# Shaping a nanobody against a HicB antitoxin

The target is a HicB family antitoxin from a type II toxin-antitoxin system of Aerococcus sanguinicola, possibly a single domain of it. The site spans β-strands, a helix and nearby loops.

Target sequence: MKKLIYPCLIREEDNVYYAEFPDFESCFTDGETFDEAVANAKDLLEGILVVYAKQGKDFPVASRVHGSEEARMVLLEGNLD

The binder is a 117-residue nanobody, numbered sequentially rather than by an antibody scheme.

Starting sequence: QVQLQESGGGLVQPGGSLRLSCAASGSSISDYNMGWYRQAPGKQRELVAAIGRYGGTNYADSVKGRFTISRDNAKNTVYLQMNSLKPEDTAVYYCTALDLPTLERYWGQGTQVTVSS

A model of the two together, with the target as the first chain:
Amino acid sequence: MKKLIYPCLIREEDNVYYAEFPDFESCFTDGETFDEAVANAKDLLEGILVVYAKQGKDFPVASRVHGSEEARMVLLEGNLD
Amino acid sequence: QVQLQESGGGLVQPGGSLRLSCAASGSSISDYNMGWYRQAPGKQRELVAAIGRYGGTNYADSVKGRFTISRDNAKNTVYLQMNSLKPEDTAVYYCTALDLPTLERYWGQGTQVTVSS
């Protein structure tokens, strides 16, 4: 079992939480609450890691990203089964 | 296997408006993250706007406040309302859909938007 950690940027607008991973192109999801967006983002990350493994692609090195007034940064762990 | 068809592009003067539509077929867009990218000649394609399953939106800084993405799942269609158009908005605009379980991304054929006097 391999564990990989990536930053996720979460922004709230109009009571919807938008979550995206800067290390993966166009990799985003959302949720109706902060916790839901985090849970959905974790599911998305694990799916991305499975796709990368199936394609034989190298996993990206996690970026150094900072939170801002507009977006909080959360570190999310993906488990590769 | 979703198929995407853009429409609504054209020639418009600076300061004008256009509304792009992206009609989907083959699958419902309800479970897809949808978006619009654009590509000017000789440049890399860039994200313009994205919209999630719950309606969360994100915009490129260059279009914030001028462009609005929306989705109508009942009509299986995504829209891009473009206001206050500038010459630098000239590009081919592509609709895209990301299938989250498989991470397959689908693209339309593109529609040309030209902003010129």
């Amino acid at each position: 079992m391999k564990k990989l950690i990536y930053p996720c940027l979460i922004r709230e607008e109009d009571n919807v939480y938008y979550a995206e991973f800067p290390d993966f192109e166009s990799c985003f999801t959302d949720g109706e609450t902060f916790d839901e967006a985090v849970a959905n983002a974790k599911d998305l990350l694990e799916g991305i890691l499975v796709v990368y493994a199936k394609q034989g692609k190298d996993f990206p090195v996690a970026s150094r990203v900072h939170g801002s007034e507009e977006a909080r940064m959360v570190l999310l762990e993906g488990n590769l089964d | 296997q979703v198929q995407l068809q853009e429409s609504g592009g054209g020639l418009v003067q600076p300061g004008g408006s256009l509304r792009l539509s992206c009609a989907a077929s083959g699958s419902s867009i309800s479970d897809y993250n949808m978006g619009w990218y654009r590509q000017a000649p000789g440049k890399q394609r860039e994200l313009v706007a994205a919209i999630g399953r719950y309606g969360g939106t994100n915009y490129a800084d260059s279009v914030k406040g001028r462009f609005t993405i929306s989705r109508d799942n009942a009509k299986n269609t995504v829209y891009l309302q473009m206001n206050s158009l500038k010459p630098e908005d000239t590009a081919v605009y592509y609709c895209t859909a990301l299938d989250l379980p498989t991470l397959e991304r689908y693209w339309g054929q593109g529609t040309q938007v030209t902003v010129s006097s």

Every structure and binding outcome here is computed, not measured. Each variant is compared with the template, the best design so far, and all substitutions are in the binder.

## CDR2, CDR3 and the target's surface

Problem: The starting design has no reliable pose, so its contacts are unknown. What do G52F, Y54I and G56D do in CDR2?

Solution: The modelled interaction gets weaker. The pose stays uncertain, leaving no contacts to explain why.

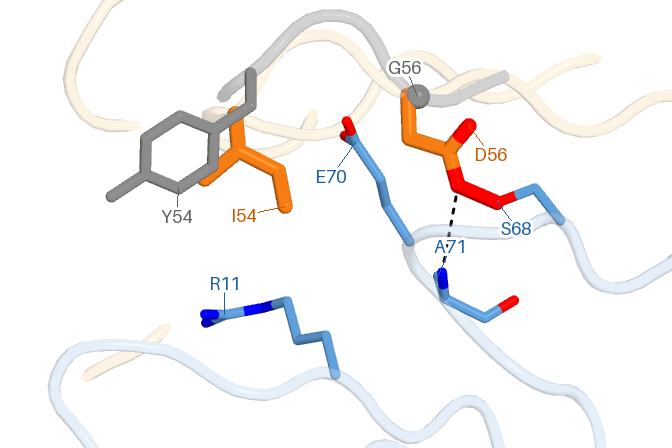
Y54I and G56D near target Arg11 and Glu70, with the old binder laid onto the new pose (old side chains gray, new orange, target blue). These views use one predicted model apiece and draw its polar contacts as dashes; the text follows the consensus of the predictions, so the two can differ.

Problem: From the same uncertain start, what about G56A, L100G and L103A?

Solution: The modelled interaction gets much stronger, and this becomes the template. Ala56 nestles against target Val16, Tyr18 and Asp30, with a backbone hydrogen bond to Asp30. In CDR3, Gly100 grazes target Asp43 and Leu44, while Ala103 rests on Gly47 and Ile48. Shedding leucine bulk may let CDR3 approach the helix, though no substitution is isolated.

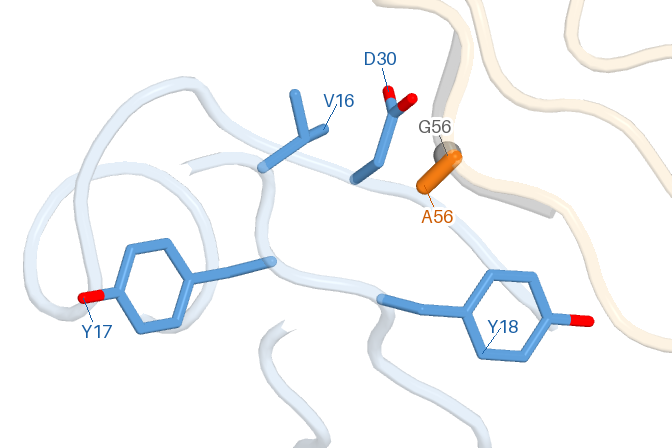
G56A beside target Val16, Tyr18 and Asp30.

Problem: Binder Arg53 and Tyr54 make backbone hydrogen bonds to target Asp30. Tyr54 also lies along Asp30 to Glu32 and hydrogen-bonds to Glu36. How do R53E and Y54G fare?

Solution: They are predicted to be very harmful, and the pose becomes unreliable. Losing the ring while adding negative charge near an acidic patch is a plausible cause.

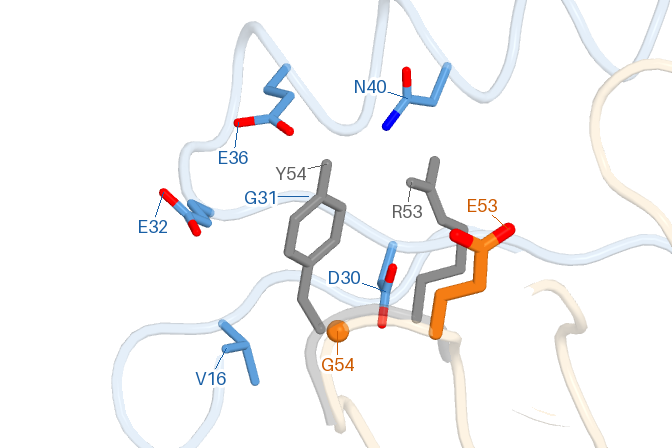
R53E and Y54G near target Asp30, Glu32 and Glu36.

## Around the target's Phe28 and Asp30

Problem: Binder Asn33, in CDR1, hydrogen-bonds to target Thr29 and the Phe28 backbone. Asp99 skims target Leu44, and Ala103 meets the helix. What follows from N33H, D99F and A103Q?

Solution: The modelled interaction gets far weaker, with no dependable pose. All the new side chains are larger, so crowding is possible.

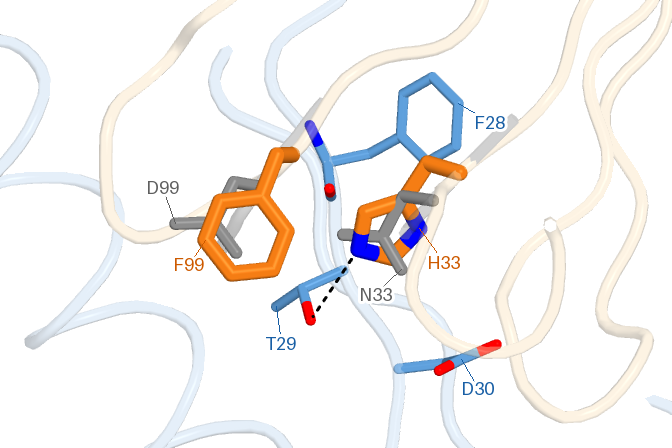
N33H and D99F with target Phe28, Thr29 and Asp30.

Problem: Binder Ala56 sits among target Val16, Tyr18 and Asp30, while Asn58 touches Tyr18 and hydrogen-bonds to Arg11. What happens with A56K and N58F?

Solution: The pair is predicted to be very harmful, leaving the placement uncertain. Lysine may overfill alanine's niche, and phenylalanine cannot supply a side-chain hydrogen bond.

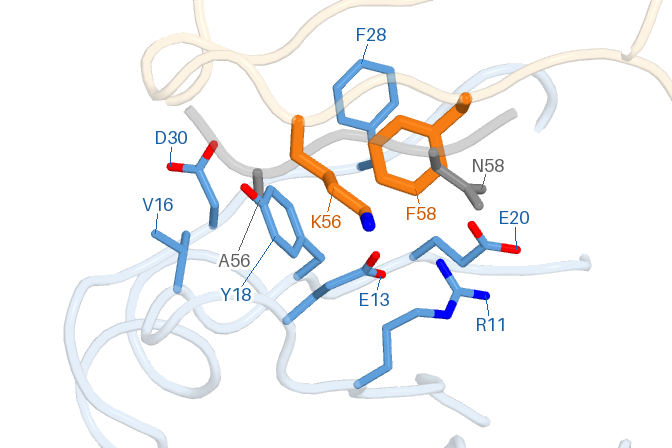
A56K and N58F near target Arg11, Val16, Tyr18 and Asp30.

Problem: Binder Gly52 lightly touches target Phe28 and Asp30, and Tyr54 reaches Glu36. What do G52E and Y54G do?

Solution: Again the modelled interaction weakens sharply and the pose is unresolved. Removing the ring is common to both Y54G variants, but each also adds an acid near target Asp30.

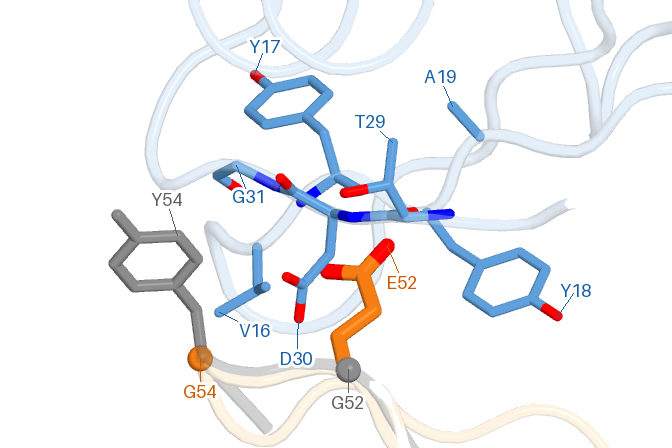
G52E and Y54G near target Tyr18 and Asp30, with the variant laid onto the template's pose.

Problem: Binder Ile51 brushes target Phe28, and Pro101 brushes Asp43 and Gly47. How about I51T and P101Q?

Solution: These are predicted to be harmless, with no real gain, so the template stays. The same faint contacts remain, suggesting both positions are peripheral.

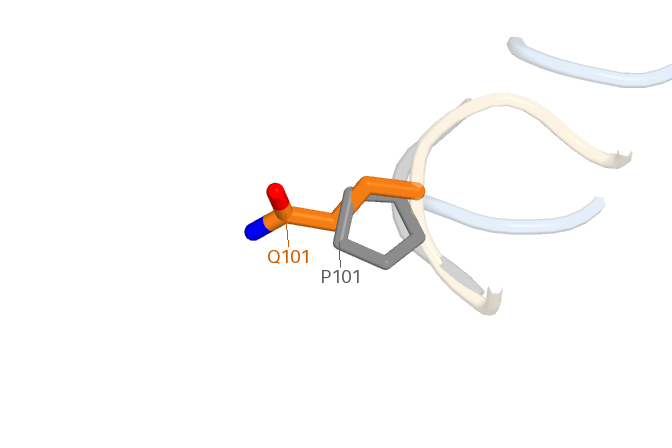
P101Q, with no target residue close enough to draw.

Problem: Binder Asn33 bonds to the target's Phe28 backbone, and Ala103 lies on Gly47 and Ile48. What comes of N33D and A103L?

Solution: The modelled interaction gets much weaker. Asp33 keeps the Thr29 bond but loses the backbone bond, probably because it lacks an amide donor, and brings like charge near target Asp30. Leu103 shifts to target Leu44, which binder Leu98 no longer contacts.

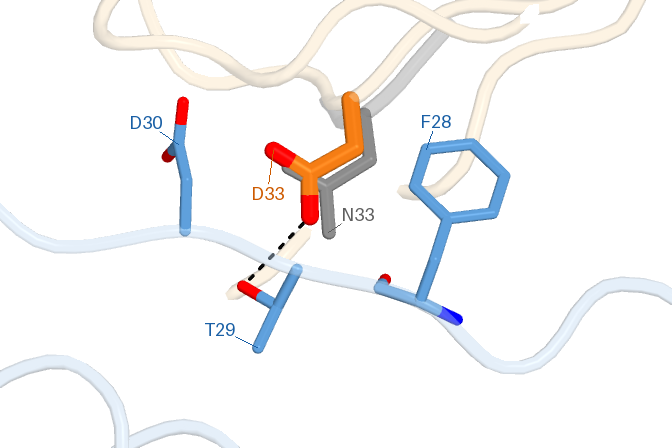
N33D beside target Phe28, Thr29 and Asp30.

## The CDR2 turn and its neighbours

Problem: Binder Gly55 makes a backbone hydrogen bond to target Asp30, and Pro101 just reaches the helix. What do G55N and P101R bring?

Solution: The pair is predicted to be helpful and is carried forward. The contacts are unchanged and do not explain the gain, though arginine's charge might suit this acidic target.

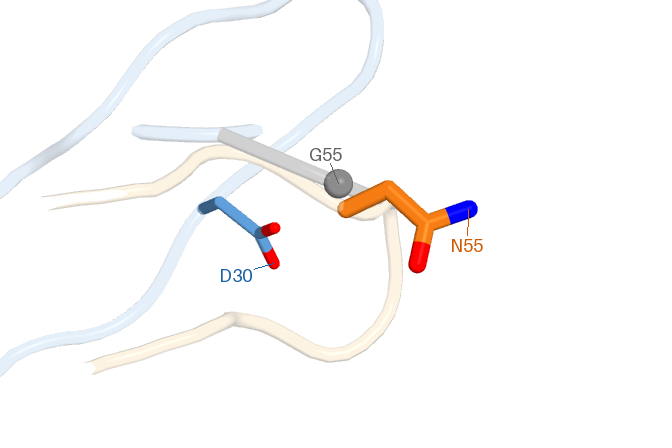
G55N next to target Asp30.

Problem: Binder Asn33 and Ala50 both contact target Phe28. What is the effect of N33H and A50L?

Solution: The modelled interaction gets weaker. Both still contact Phe28, but His33 hydrogen-bonds to target Thr29 instead of the Phe28 backbone, which may be a poor trade.

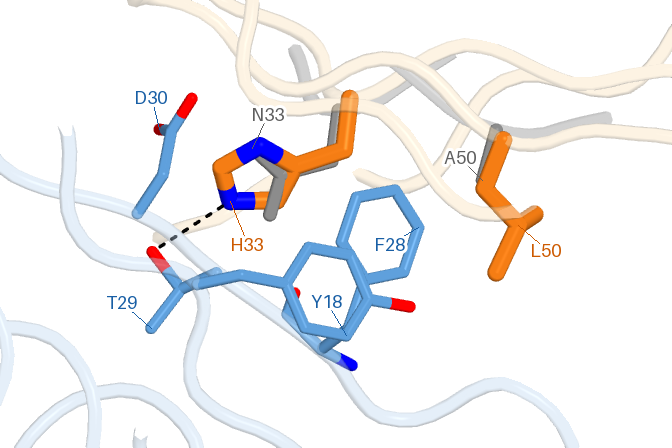
N33H and A50L around target Phe28 and Thr29.

Problem: Binder Asn33 holds the target's Phe28 backbone, while Arg101 grazes the helix and Ala103 rests on it. What about N33Q, R101P and A103L?

Solution: Together they are predicted to be very harmful, and no reliable pose remains. Glutamine keeps the amide but may be too long; the leucine or the lost arginine could also contribute.

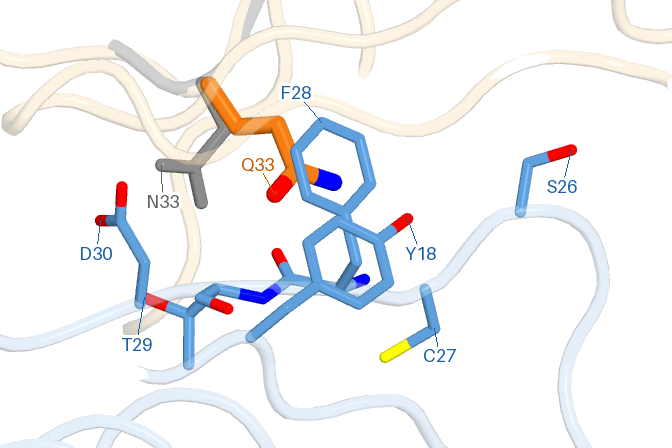
N33Q near target Phe28 and Thr29, with the variant laid onto the template's pose.

## The sheet near the target's Tyr18 and Glu20

Problem: Binder Ile51 skims target Phe28, Tyr54 bonds to Glu36, and Asn58 bonds to Arg11. How do I51Y, Y54W and N58K fare?

Solution: The modelled interaction is essentially unchanged, and the template stays. Tyr51 remains peripheral. Trp54 trades the Glu36 bond for contact with target Asn40. Lys58 forms a salt bridge with target Glu20 but lies near positive Arg11. The main chain of binder Gly100 also bonds to that of target Leu44. Gains and losses may cancel.

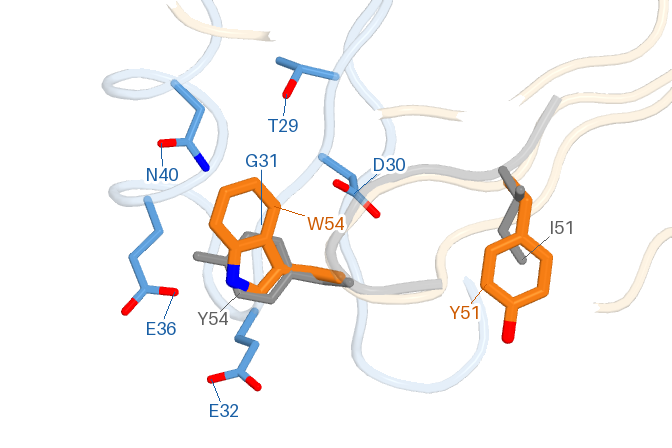
I51Y and Y54W with target Asp30, Glu32, Glu36 and Asn40.

Problem: Binder Asn58 meets target Arg11 and Tyr18, and Gly100 grazes Asp43 and Leu44. What if N58K comes with G100H?

Solution: The modelled interaction gets stronger, giving a new template. Lys58 lies against target Tyr18 and pairs with Glu20, this time without the close approach to Arg11. His100 only brushes target Leu44, so the salt bridge is the likelier, though unproven, contributor.

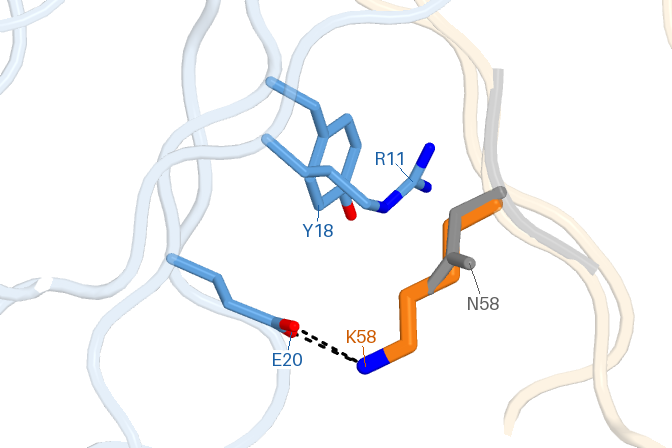
N58K among target Arg11, Tyr18 and Glu20.

Problem: Binder Gly52 skims target Phe28 and Asp30, Thr57 bonds through its backbone to Arg11, and Lys58 pairs with Glu20. What do G52V, T57I and K58N do?

Solution: They are predicted to be very harmful. Ile57 keeps its bond, but Asn58 swaps the salt bridge for a hydrogen bond to target Tyr18. Val52 presses against target Tyr18 and Phe28 to Asp30, perhaps displacing CDR2: binder Arg53 loses its Asp30 bond, and Tyr54 replaces Ala56 against Val16.

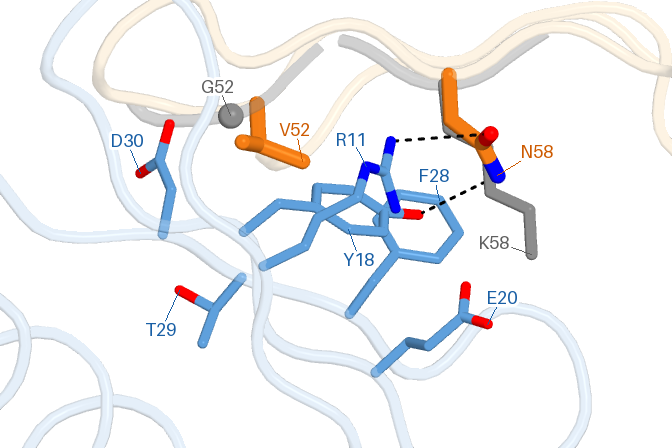
G52V and K58N near target Tyr18, Glu20, Phe28 and Asp30.

Problem: Binder Met34 has marginal contact with target Phe28, and Lys58 meets Tyr18 and Glu20. What about M34W and K58L?

Solution: A large weakening is predicted. Leu58 keeps the Tyr18 contact but cannot form the salt bridge. Trp34 gains nothing and might disturb the nanobody's core.

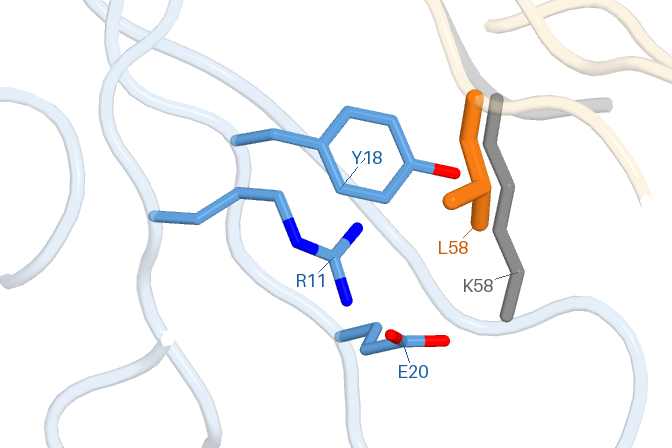
K58L beside target Arg11, Tyr18 and Glu20.

## The helix and the Ser26 loop

Problem: Binder Asn33 bonds to the target's Phe28 backbone, and Ala103 covers Gly47 and Ile48. How do N33D and A103N fare?

Solution: The modelled interaction gets far weaker. Asn103 extends to target Val51, but binder Leu98 loses Leu44. Asp33 again gives up the backbone bond and sits near target Asp30, so repulsion may contribute.

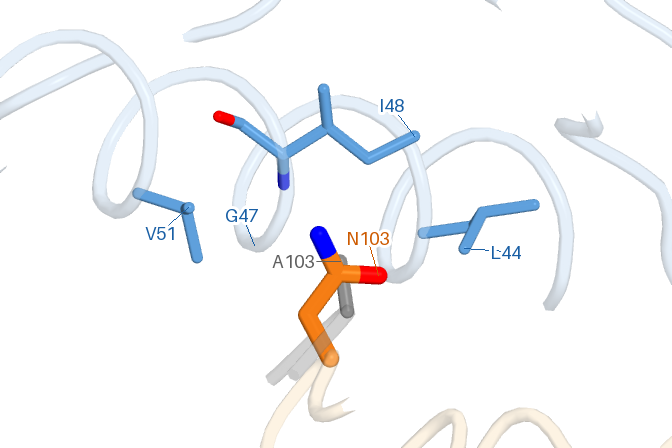
A103N by target Leu44, Gly47, Ile48 and Val51.

Problem: Binder Arg53 bonds through its backbone to target Asp30, Thr102 grazes Gly47, Ile48 and Val51, and Arg105 bonds to the Ser26 backbone. What do R53K, T102A and R105L do?

Solution: They are predicted to be very harmful. Lys53 keeps its bond, Ala102 grazes only target Val51, and Leu105 touches Ser26 without bonding. That lost bond and charge may outweigh new contacts from binder Asn33, Leu98 and His100.

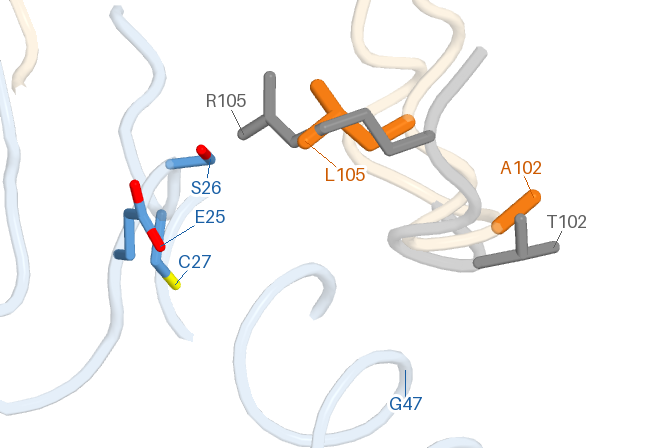
T102A and R105L near target Glu25, Ser26 and Gly47.

## What this target wants

The best design carries G55N, G56A, N58K, L100H, P101R and L103A. Its modelled interaction is far stronger than the start's, with a confident pose.

Final sequence: QVQLQESGGGLVQPGGSLRLSCAASGSSISDYNMGWYRQAPGKQRELVAAIGRYNATKYADSVKGRFTISRDNAKNTVYLQMNSLKPEDTAVYYCTALDHRTAERYWGQGTQVTVSS

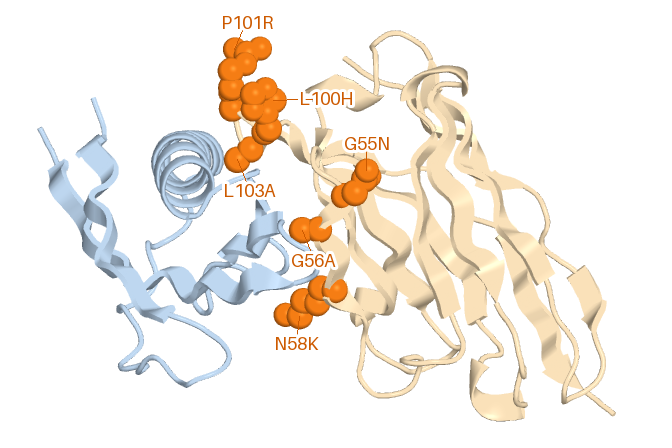
The final complex, target pale blue and binder pale orange, with side chains that differ from the start as orange spheres.

The predictions favor a CDR2 whose backbone, from Arg53 to Ala56, grips target Asp30. They favor glycine at binder position 52, an aromatic ring at 54, a small side chain at 56 and lysine at 58 to reach target Glu20. Binder Asn33 supplies a short amide for the target's Phe28 backbone, and Ala50 rests against that residue.

At the helix, the favored arrangement puts binder Leu98 against target Leu44 and a compact Ala103 over Gly47 and Ile48. Binder Tyr37 and Arg105 hydrogen-bond to target Ser26, while Arg45 pairs with Glu25. Binder position 51 appears tolerant.

The predictions disfavor acids near target Asp30, extra bulk at binder positions 52, 56 and 103, and loss of Asn33, the ring at 54 or the charge at 58. These are inferences from combined substitutions; notably, every enlargement of Ala103 also changes Asn33.